Side-chain swaps in a nanobody against a bacterial nuclease

The target was a bacterial nuclease, possibly a single domain of it: MLFTLLLAAAVVPNGQTFACTPTRVWDGDGPIWCREGAHVRLAGIAAREIDNSCRPGQPCPRASGPAARDALVRLLGGPRGQTSTGHIRVAGSTMRCVSTGEAKGNRTGAWCSAPGIGDLSCAMIATGTVLRWERYAKGRCRSR

The starting nanobody, numbered sequentially like the target, was: EVQLVESGGGLVQAGGSLRLSCVASGIAVSTHILAWYRQPPGNERDWVATILKSLTFYADSVKGRFTVSRDNAKNTLYLQMNSLEPEDTATYYCWDFDEGIWGQGTLVTVSS

In silico complex, binder last:
């Protein structure tokens, strides 16, 4: 059987609950590649890009992009290798996520609860490596 | 009532070490996300370190020199600071992420 046209990552509709078993990570706010098919952009936070640049119009953390990525990888159970393109492989426990709809690049924006951690966006804020993005945080997370 | 009380600050020469303590009441340090922040003179508070369950996270500027830990029996959070540099001079604050509560701070001065 030939799977010549696997669809691009399916965007989970806004408000819908879905499972994400993380397999790899690019930077500190995602995407997180889920075994179930979604590419998750963590809702409500902003990290520097891996090259330490900040996108115009989004919060710019003092922490480096690699520091934020490494914090996310550690929260997801630690690294399991690296792809040839530089993605960090992980074997994280399955998260329960609630979609906030489509994010740029066919990603699903989502709030995800990770076993033993709680809300992953809030945990990332607590690591100090990302900033809460007020426009999208909707009053969530306990940090200021 | 939740309270966090820092101690252990003082004057130390560059290259020296200090251990800061943050004694908590009203919460169990074992179950909360706790952090150290610092405010250099004339500057904003900067994140230093976080402890979340068994995981620890550090700002790039302190990684390898500072260690955050806790003693659940004493309900106390610690910051061990080694190889101190003049730029580490700041008021250090303990912070409870879950409660949104800060301690009063303890001053660390590193002389060159």
């Amino acid at each position: 059987m030939l799977f010549t046209l696997l669809l691009a990552a399916a965007v989970v509709p806004n408000g819908q609950t879905f499972a994400c078993t993380p397999t790899r990570v690019w930077d500190g706010d995602g995407p997180i590649w889920c075994r179930e098919g979604a590419h998750v952009r963590l809702a409500g936070i902003a990290a520097r890009e891996i090259d330490n640049s900040c996108r115009p119009g989004q919060p710019c953390p003092r922490a480096s992009g690699p520091a934020a990525r490494d914090a996310l990888v550690r929260l997801l159970g630690g690294p399991r290798g690296q792809t040839s393109t530089g993605h960090i492989r992980v074997a994280g426990s399955t998260m329960r996520c609630v979609s906030t709809g489509e994010a740029k690049g066919n990603r699903t924006g989502a709030w995800c609860s990770a076993p033993g951690i709680g809300d992953l966006s809030c945990a990332m804020i607590a690591t100090g490596t990302v900033l809460r993005w007020e426009r999208y945080a909707k009053g969530r997370c306990r940090s200021r | 009532e939740v309270q966090l009380v820092e101690s252990g600050g003082g004057l130390v020469q560059a290259g020296g070490s200090l251990r800061l303590s943050c004694v908590a009441s009203g919460i169990a340090v074992s179950t909360h996300i706790l952090a150290w922040y610092r405010q250099p003179p004339g500057n904003e508070r900067d994140w230093v370190a976080t402890i979340l369950k068994s995981l620890t996270f550090y700002a790039d500027s302190v990684k390898g020199r500072f260690t955050v830990s806790r003693d659940n029996a004493k309900n106390t959070l610690y910051l061990q600071m080694n190889s101190l540099e003049p730029e580490d001079t700041a008021t250090y604050y303990c912070w409870d992420f879950d409660e949104g509560i800060w301690g009063q701070g303890t001053l660390v001065t590193v002389s060159s």

All structures and binding changes described here were predicted by computation, and none was observed in an experiment.

The first mutant was T50N/T56P. In CDR2, Thr50 lay against the target's Ala126 and Thr127 and hydrogen-bonded to the Ala126 backbone, while the Thr56 backbone bonded to the target's Arg74. The predicted effect was to weaken binding greatly relative to the starting design, which remained the reference. No reliable pose emerged. Asparagine may fit poorly, or proline may distort the backbone, but the pair could not be separated.

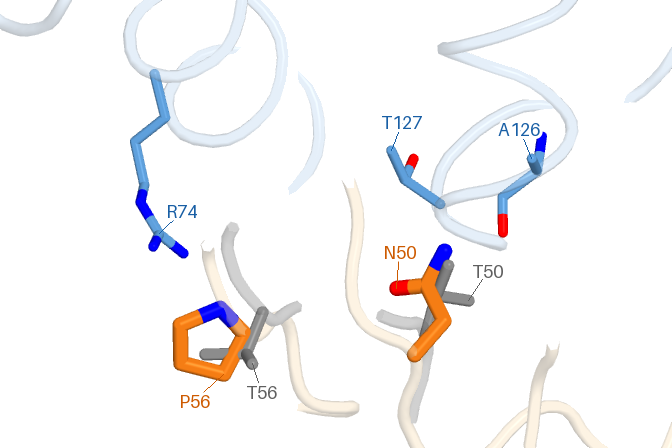
T50N/T56P overlaid on the earlier pose near Arg74, Ala126 and Thr127, with old side chains gray, new ones orange and target residues blue. These views use one predicted model apiece and draw its polar contacts as dashes; the text goes by what most predictions agree on, which may be fewer bonds.

I33Y replaced a CDR1 isoleucine that rested on the target's Ala126. The mutant's predicted binding fell far short of the reference, and its placement was uncertain. Tyrosine was probably too bulky so close to this helix.

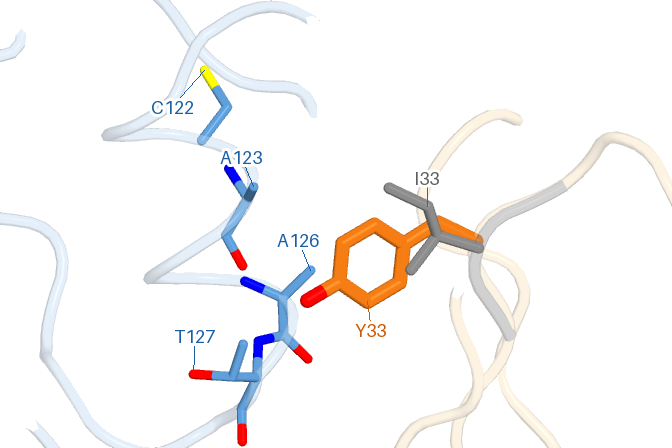
I33Y overlaid on the earlier pose near target Cys122, Ala123, Ala126 and Thr127.

F97L changed a CDR3 ring that touched the target's Cys122, Ala126 and Ser143. With this swap, engagement was expected to be severely impaired. The complex could not be modelled with confidence. Leucine is also hydrophobic, so the ring's breadth or flatness likely mattered.

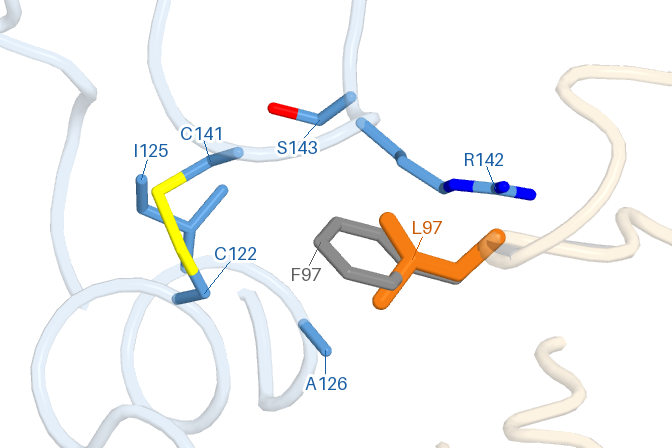
F97L overlaid on the earlier pose near target Cys122, Ile125, Ala126 and Ser143.

K53S shortened a CDR2 lysine that leaned on the target's Gly116. Predicted binding afterward was sharply reduced, with no dependable pose. Serine may not reach that loop, although so modest a contact hardly explains the size of the loss.

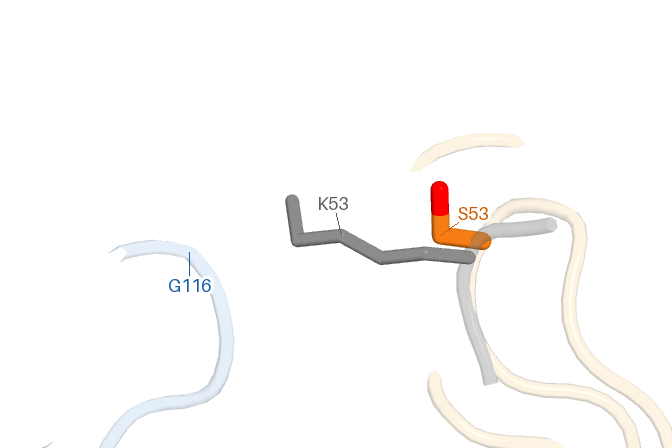
K53S overlaid on the earlier pose beside target Gly116.

T56D/F57V altered the threonine bonded to the target's Arg74 and the CDR2 phenylalanine covering its Ala71, Leu75 and Thr127. In the model, this mutant engaged much less strongly than the reference and found no convincing position. Valine would cover less of that patch, but the new charge could also have contributed.

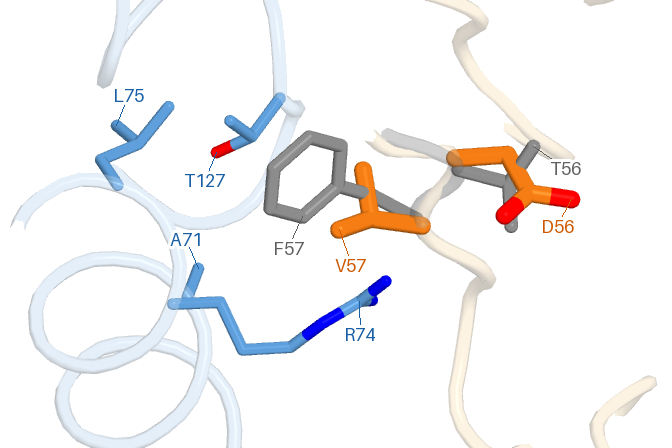
T56D/F57V overlaid on the earlier pose near target Ala71, Arg74, Leu75 and Thr127.

I33V/F57W trimmed the side chain on the target's Ala126 and enlarged the ring on its Ala71, Leu75 and Thr127. The pair was predicted to be strongly affinity-reducing, and the pose was unresolved. A gap at position 33 or crowding at 57 could each account for this.

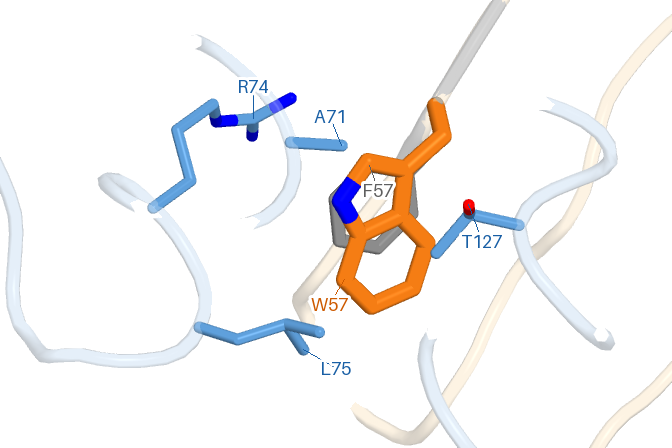
F57W overlaid on the earlier pose near target Ala71, Arg74, Leu75 and Thr127.

I33F again replaced the isoleucine on the target's Ala126. Its computed effect was to weaken binding greatly, leaving no trustworthy pose. Since phenylalanine fared like tyrosine, the ring itself was the likely obstacle, with or without a hydroxyl.

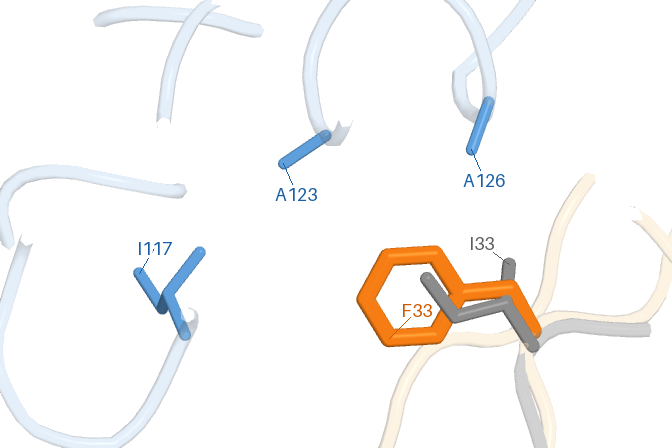
I33F with target Ile117, Ala123 and Ala126.

A28T/D98E changed a CDR1 and a CDR3 residue, neither in steady contact with the target. Predicted binding roughly paralleled the reference, which was kept. The new residues made no lasting contact either, though framework Asp46 now packed against the target's Arg62. Both swaps were mild, and glutamate preserved the negative charge.

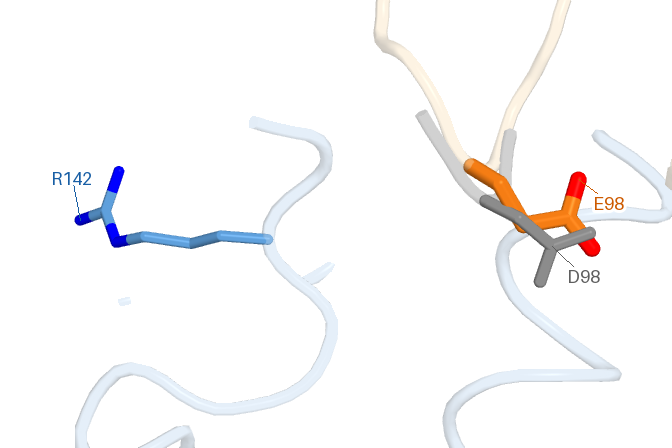
D98E with target Arg142.

D98T removed the charge from that same non-contacting aspartate. With it, engagement was expected to be plainly impaired. Thr98 had no steady partner, while the binder's Trp47, Thr50 and Asp60 lost contact with the target's Thr129, Thr127 and Ser64, respectively. Given that glutamate was tolerated, an acid here may help through longer-range attraction to the target's Arg142.

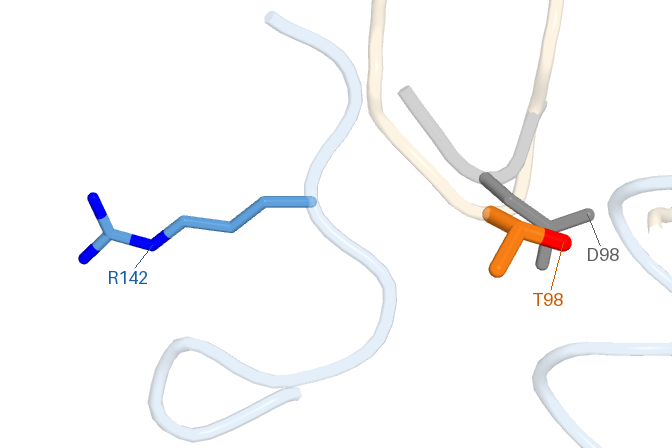
D98T with target Arg142.

W95L replaced a CDR3 tryptophan that touched the target's Ser143. Predicted binding was clearly improved, and this mutant became the reference. Leu95 still touched Ser143, and the smaller side chain may have let the binder settle more comfortably. The contacts did not explain the gain: those lost with D98T vanished here too, so they were probably dispensable.

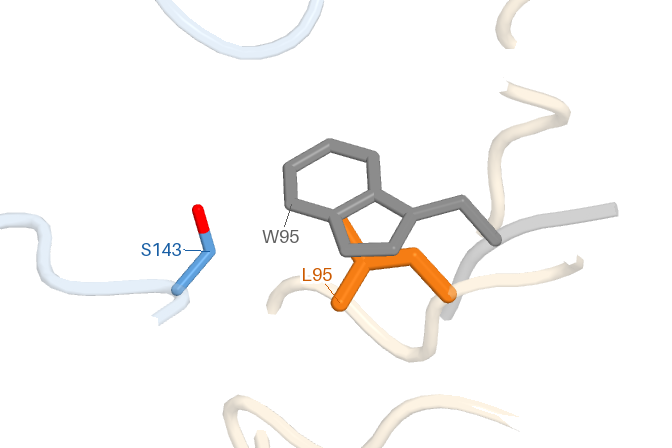
W95L with target Ser143.

F57M, built on the W95L reference, replaced the ring that now lay across the target's Ala71, Arg74, Leu75 and Thr127. The mutant was computed to engage far less strongly and could not be placed reliably. Flexible methionine presumably could not reproduce the ring's rigid, flat face.

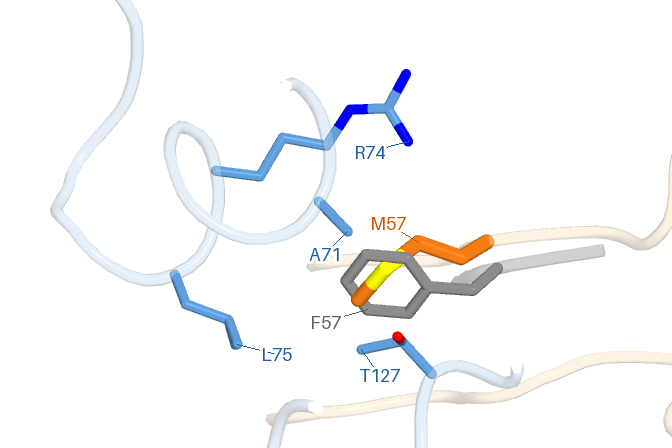
F57M with target Ala71, Arg74, Leu75 and Thr127.

L52Y/F97L changed the CDR2 leucine on the target's Leu75 and the ring now on its Cys122, Ile125 and Ala126. The prediction marked the pair as strongly affinity-reducing, without a credible pose. F97L had been as damaging alone, so little could be learned about Tyr52.

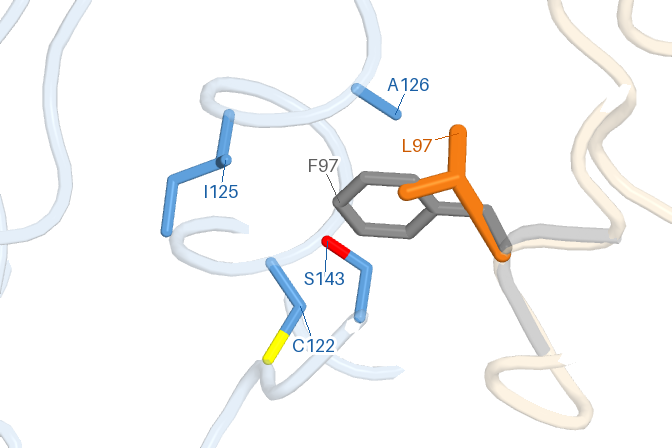
F97L overlaid on the earlier pose near target Cys122, Ile125, Ala126 and Ser143.

F57Y added a hydroxyl to the ring on the target's Ala71, Arg74, Leu75 and Thr127. The predicted effect was to weaken binding greatly, and no firm pose was found. The hydroxyl may have been crowded or buried without a partner. Together with the other swaps here, this suggested a close fit to phenylalanine.

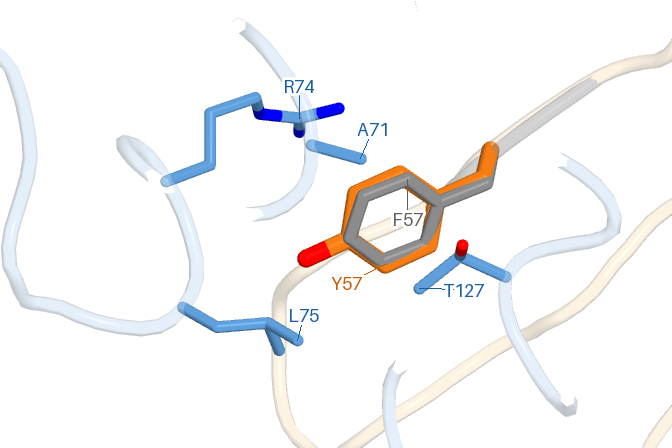
F57Y overlaid on the earlier pose near target Ala71, Arg74, Leu75 and Thr127.

L52V/F97I put beta-branched residues in place of the leucine on the target's Leu75 and the ring on its Cys122, Ile125 and Ala126. Modelled binding fell far below the reference, with the pose in doubt. Losing the ring was again a plausible cause, but valine's share was unknown.

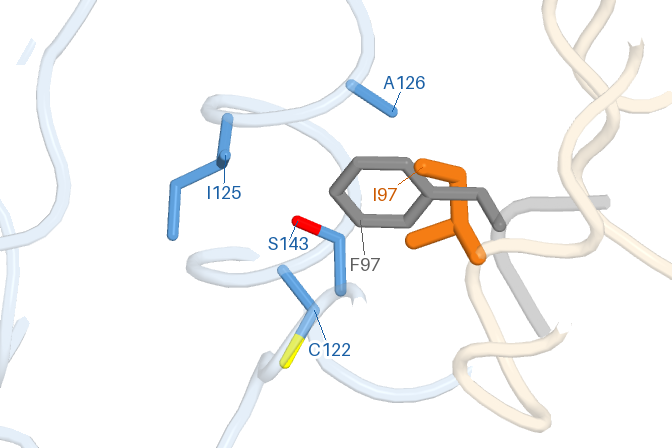
F97I with target Cys122, Ile125, Ala126 and Ser143.

L55D replaced a CDR2 leucine lying against the target's Arg74 and Leu75. With this swap, engagement was expected to be heavily impaired, and no stable placement appeared. Although aspartate can pair with arginine, nonpolar packing on Leu75 and the arginine's stem probably mattered more.

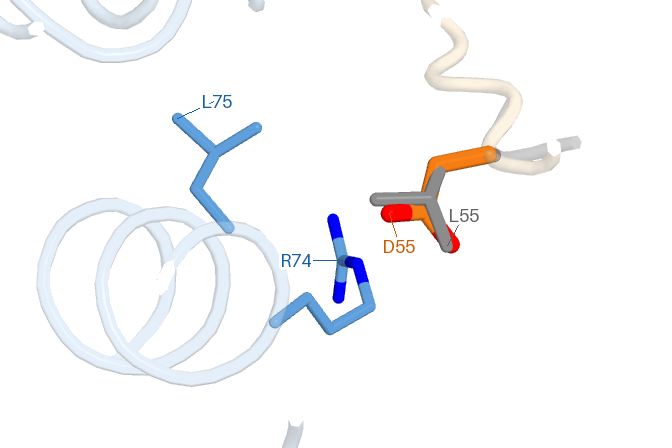
L55D with target Arg74 and Leu75.

L52I moved the branch point of the side chain on the target's Leu75. Predicted binding was clearly improved, and the swap joined W95L in the reference. Ile52 still touched Leu75, so the contacts offered no explanation. A better shape at the same size and hydrophobicity was a reasonable guess.

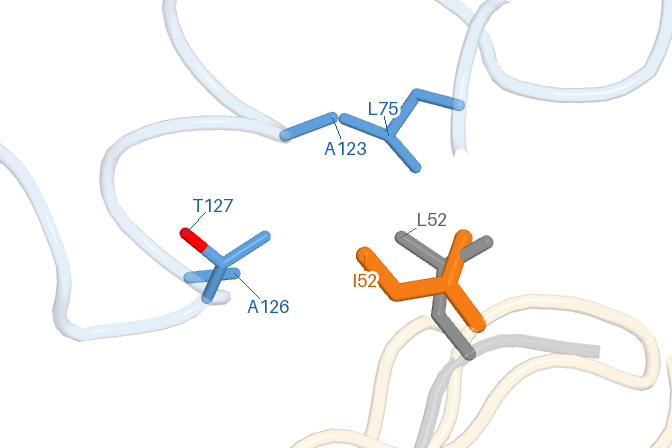
L52I with target Leu75, Ala123, Ala126 and Thr127.

E99G/G100W changed CDR3, where Glu99 had no steady contact and Gly100 only grazed the target's Ser143. The mutant was predicted to engage clearly more strongly than the reference, and both swaps were kept. Trp100 packed against the target's Arg142 and Ser143 and hydrogen-bonded to Ser143, which the binder's Leu95 and Phe97 no longer touched. Tryptophan's broad ring suits an arginine neighbor. Gly99 made no steady contact but may have given the loop needed flexibility, so neither swap could take sole credit.

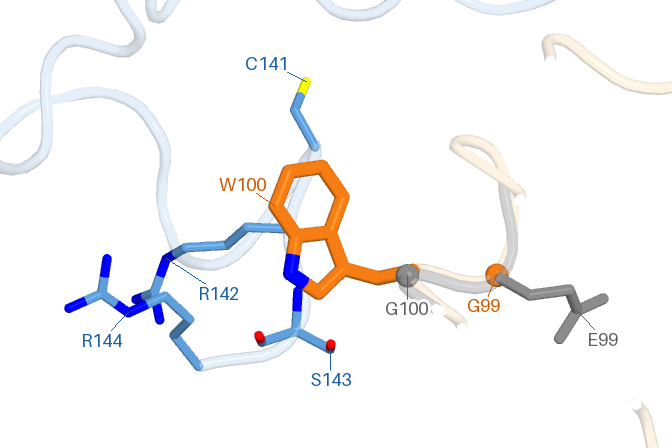
E99G/G100W with target Cys141, Arg142, Ser143 and Arg144.

The best design overall carried L52I/W95L/E99G/G100W. It had a confidently modelled interface and was predicted to bind far better than the start.

Its sequence was: EVQLVESGGGLVQAGGSLRLSCVASGIAVSTHILAWYRQPPGNERDWVATIIKSLTFYADSVKGRFTVSRDNAKNTLYLQMNSLEPEDTATYYCLDFDGWIWGQGTLVTVSS

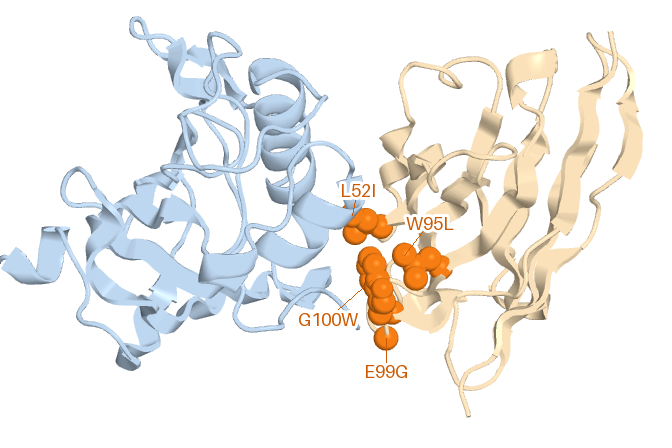
The final complex, with the target pale blue, the binder pale orange and side chains that differ from the start as orange spheres.

The predictions favored closely fitted hydrophobic side chains on the target's helical surface. The binder's Phe57 covered Ala71, Arg74, Leu75 and Thr127, and its Phe97 covered Cys122, Ile125 and Ala126. Neither tolerated any replacement tried. Aliphatic residues suited the remaining space, with Ile33 on the target's Ala123, Ile52 on its Leu75, Ile117 and Ala123, and Leu55 on its Arg74 and Leu75. Framework Trp47, never varied, lay on the target's Thr127 and Gly128.

Around that core, the predictions favored keeping the binder's Thr50 and Thr56 for their hydrogen bonds to Ala126 and Arg74, though these were tested only in paired swaps, and Lys53 beside the target's Gly116. In CDR3 they favored leucine at 95, an acid at 98, and Gly99 with Trp100 facing the target's Arg142 and Ser143. They argued against rings at binder position 33, serine at 53, aspartate at 55, threonine at 98, and giving up either phenylalanine.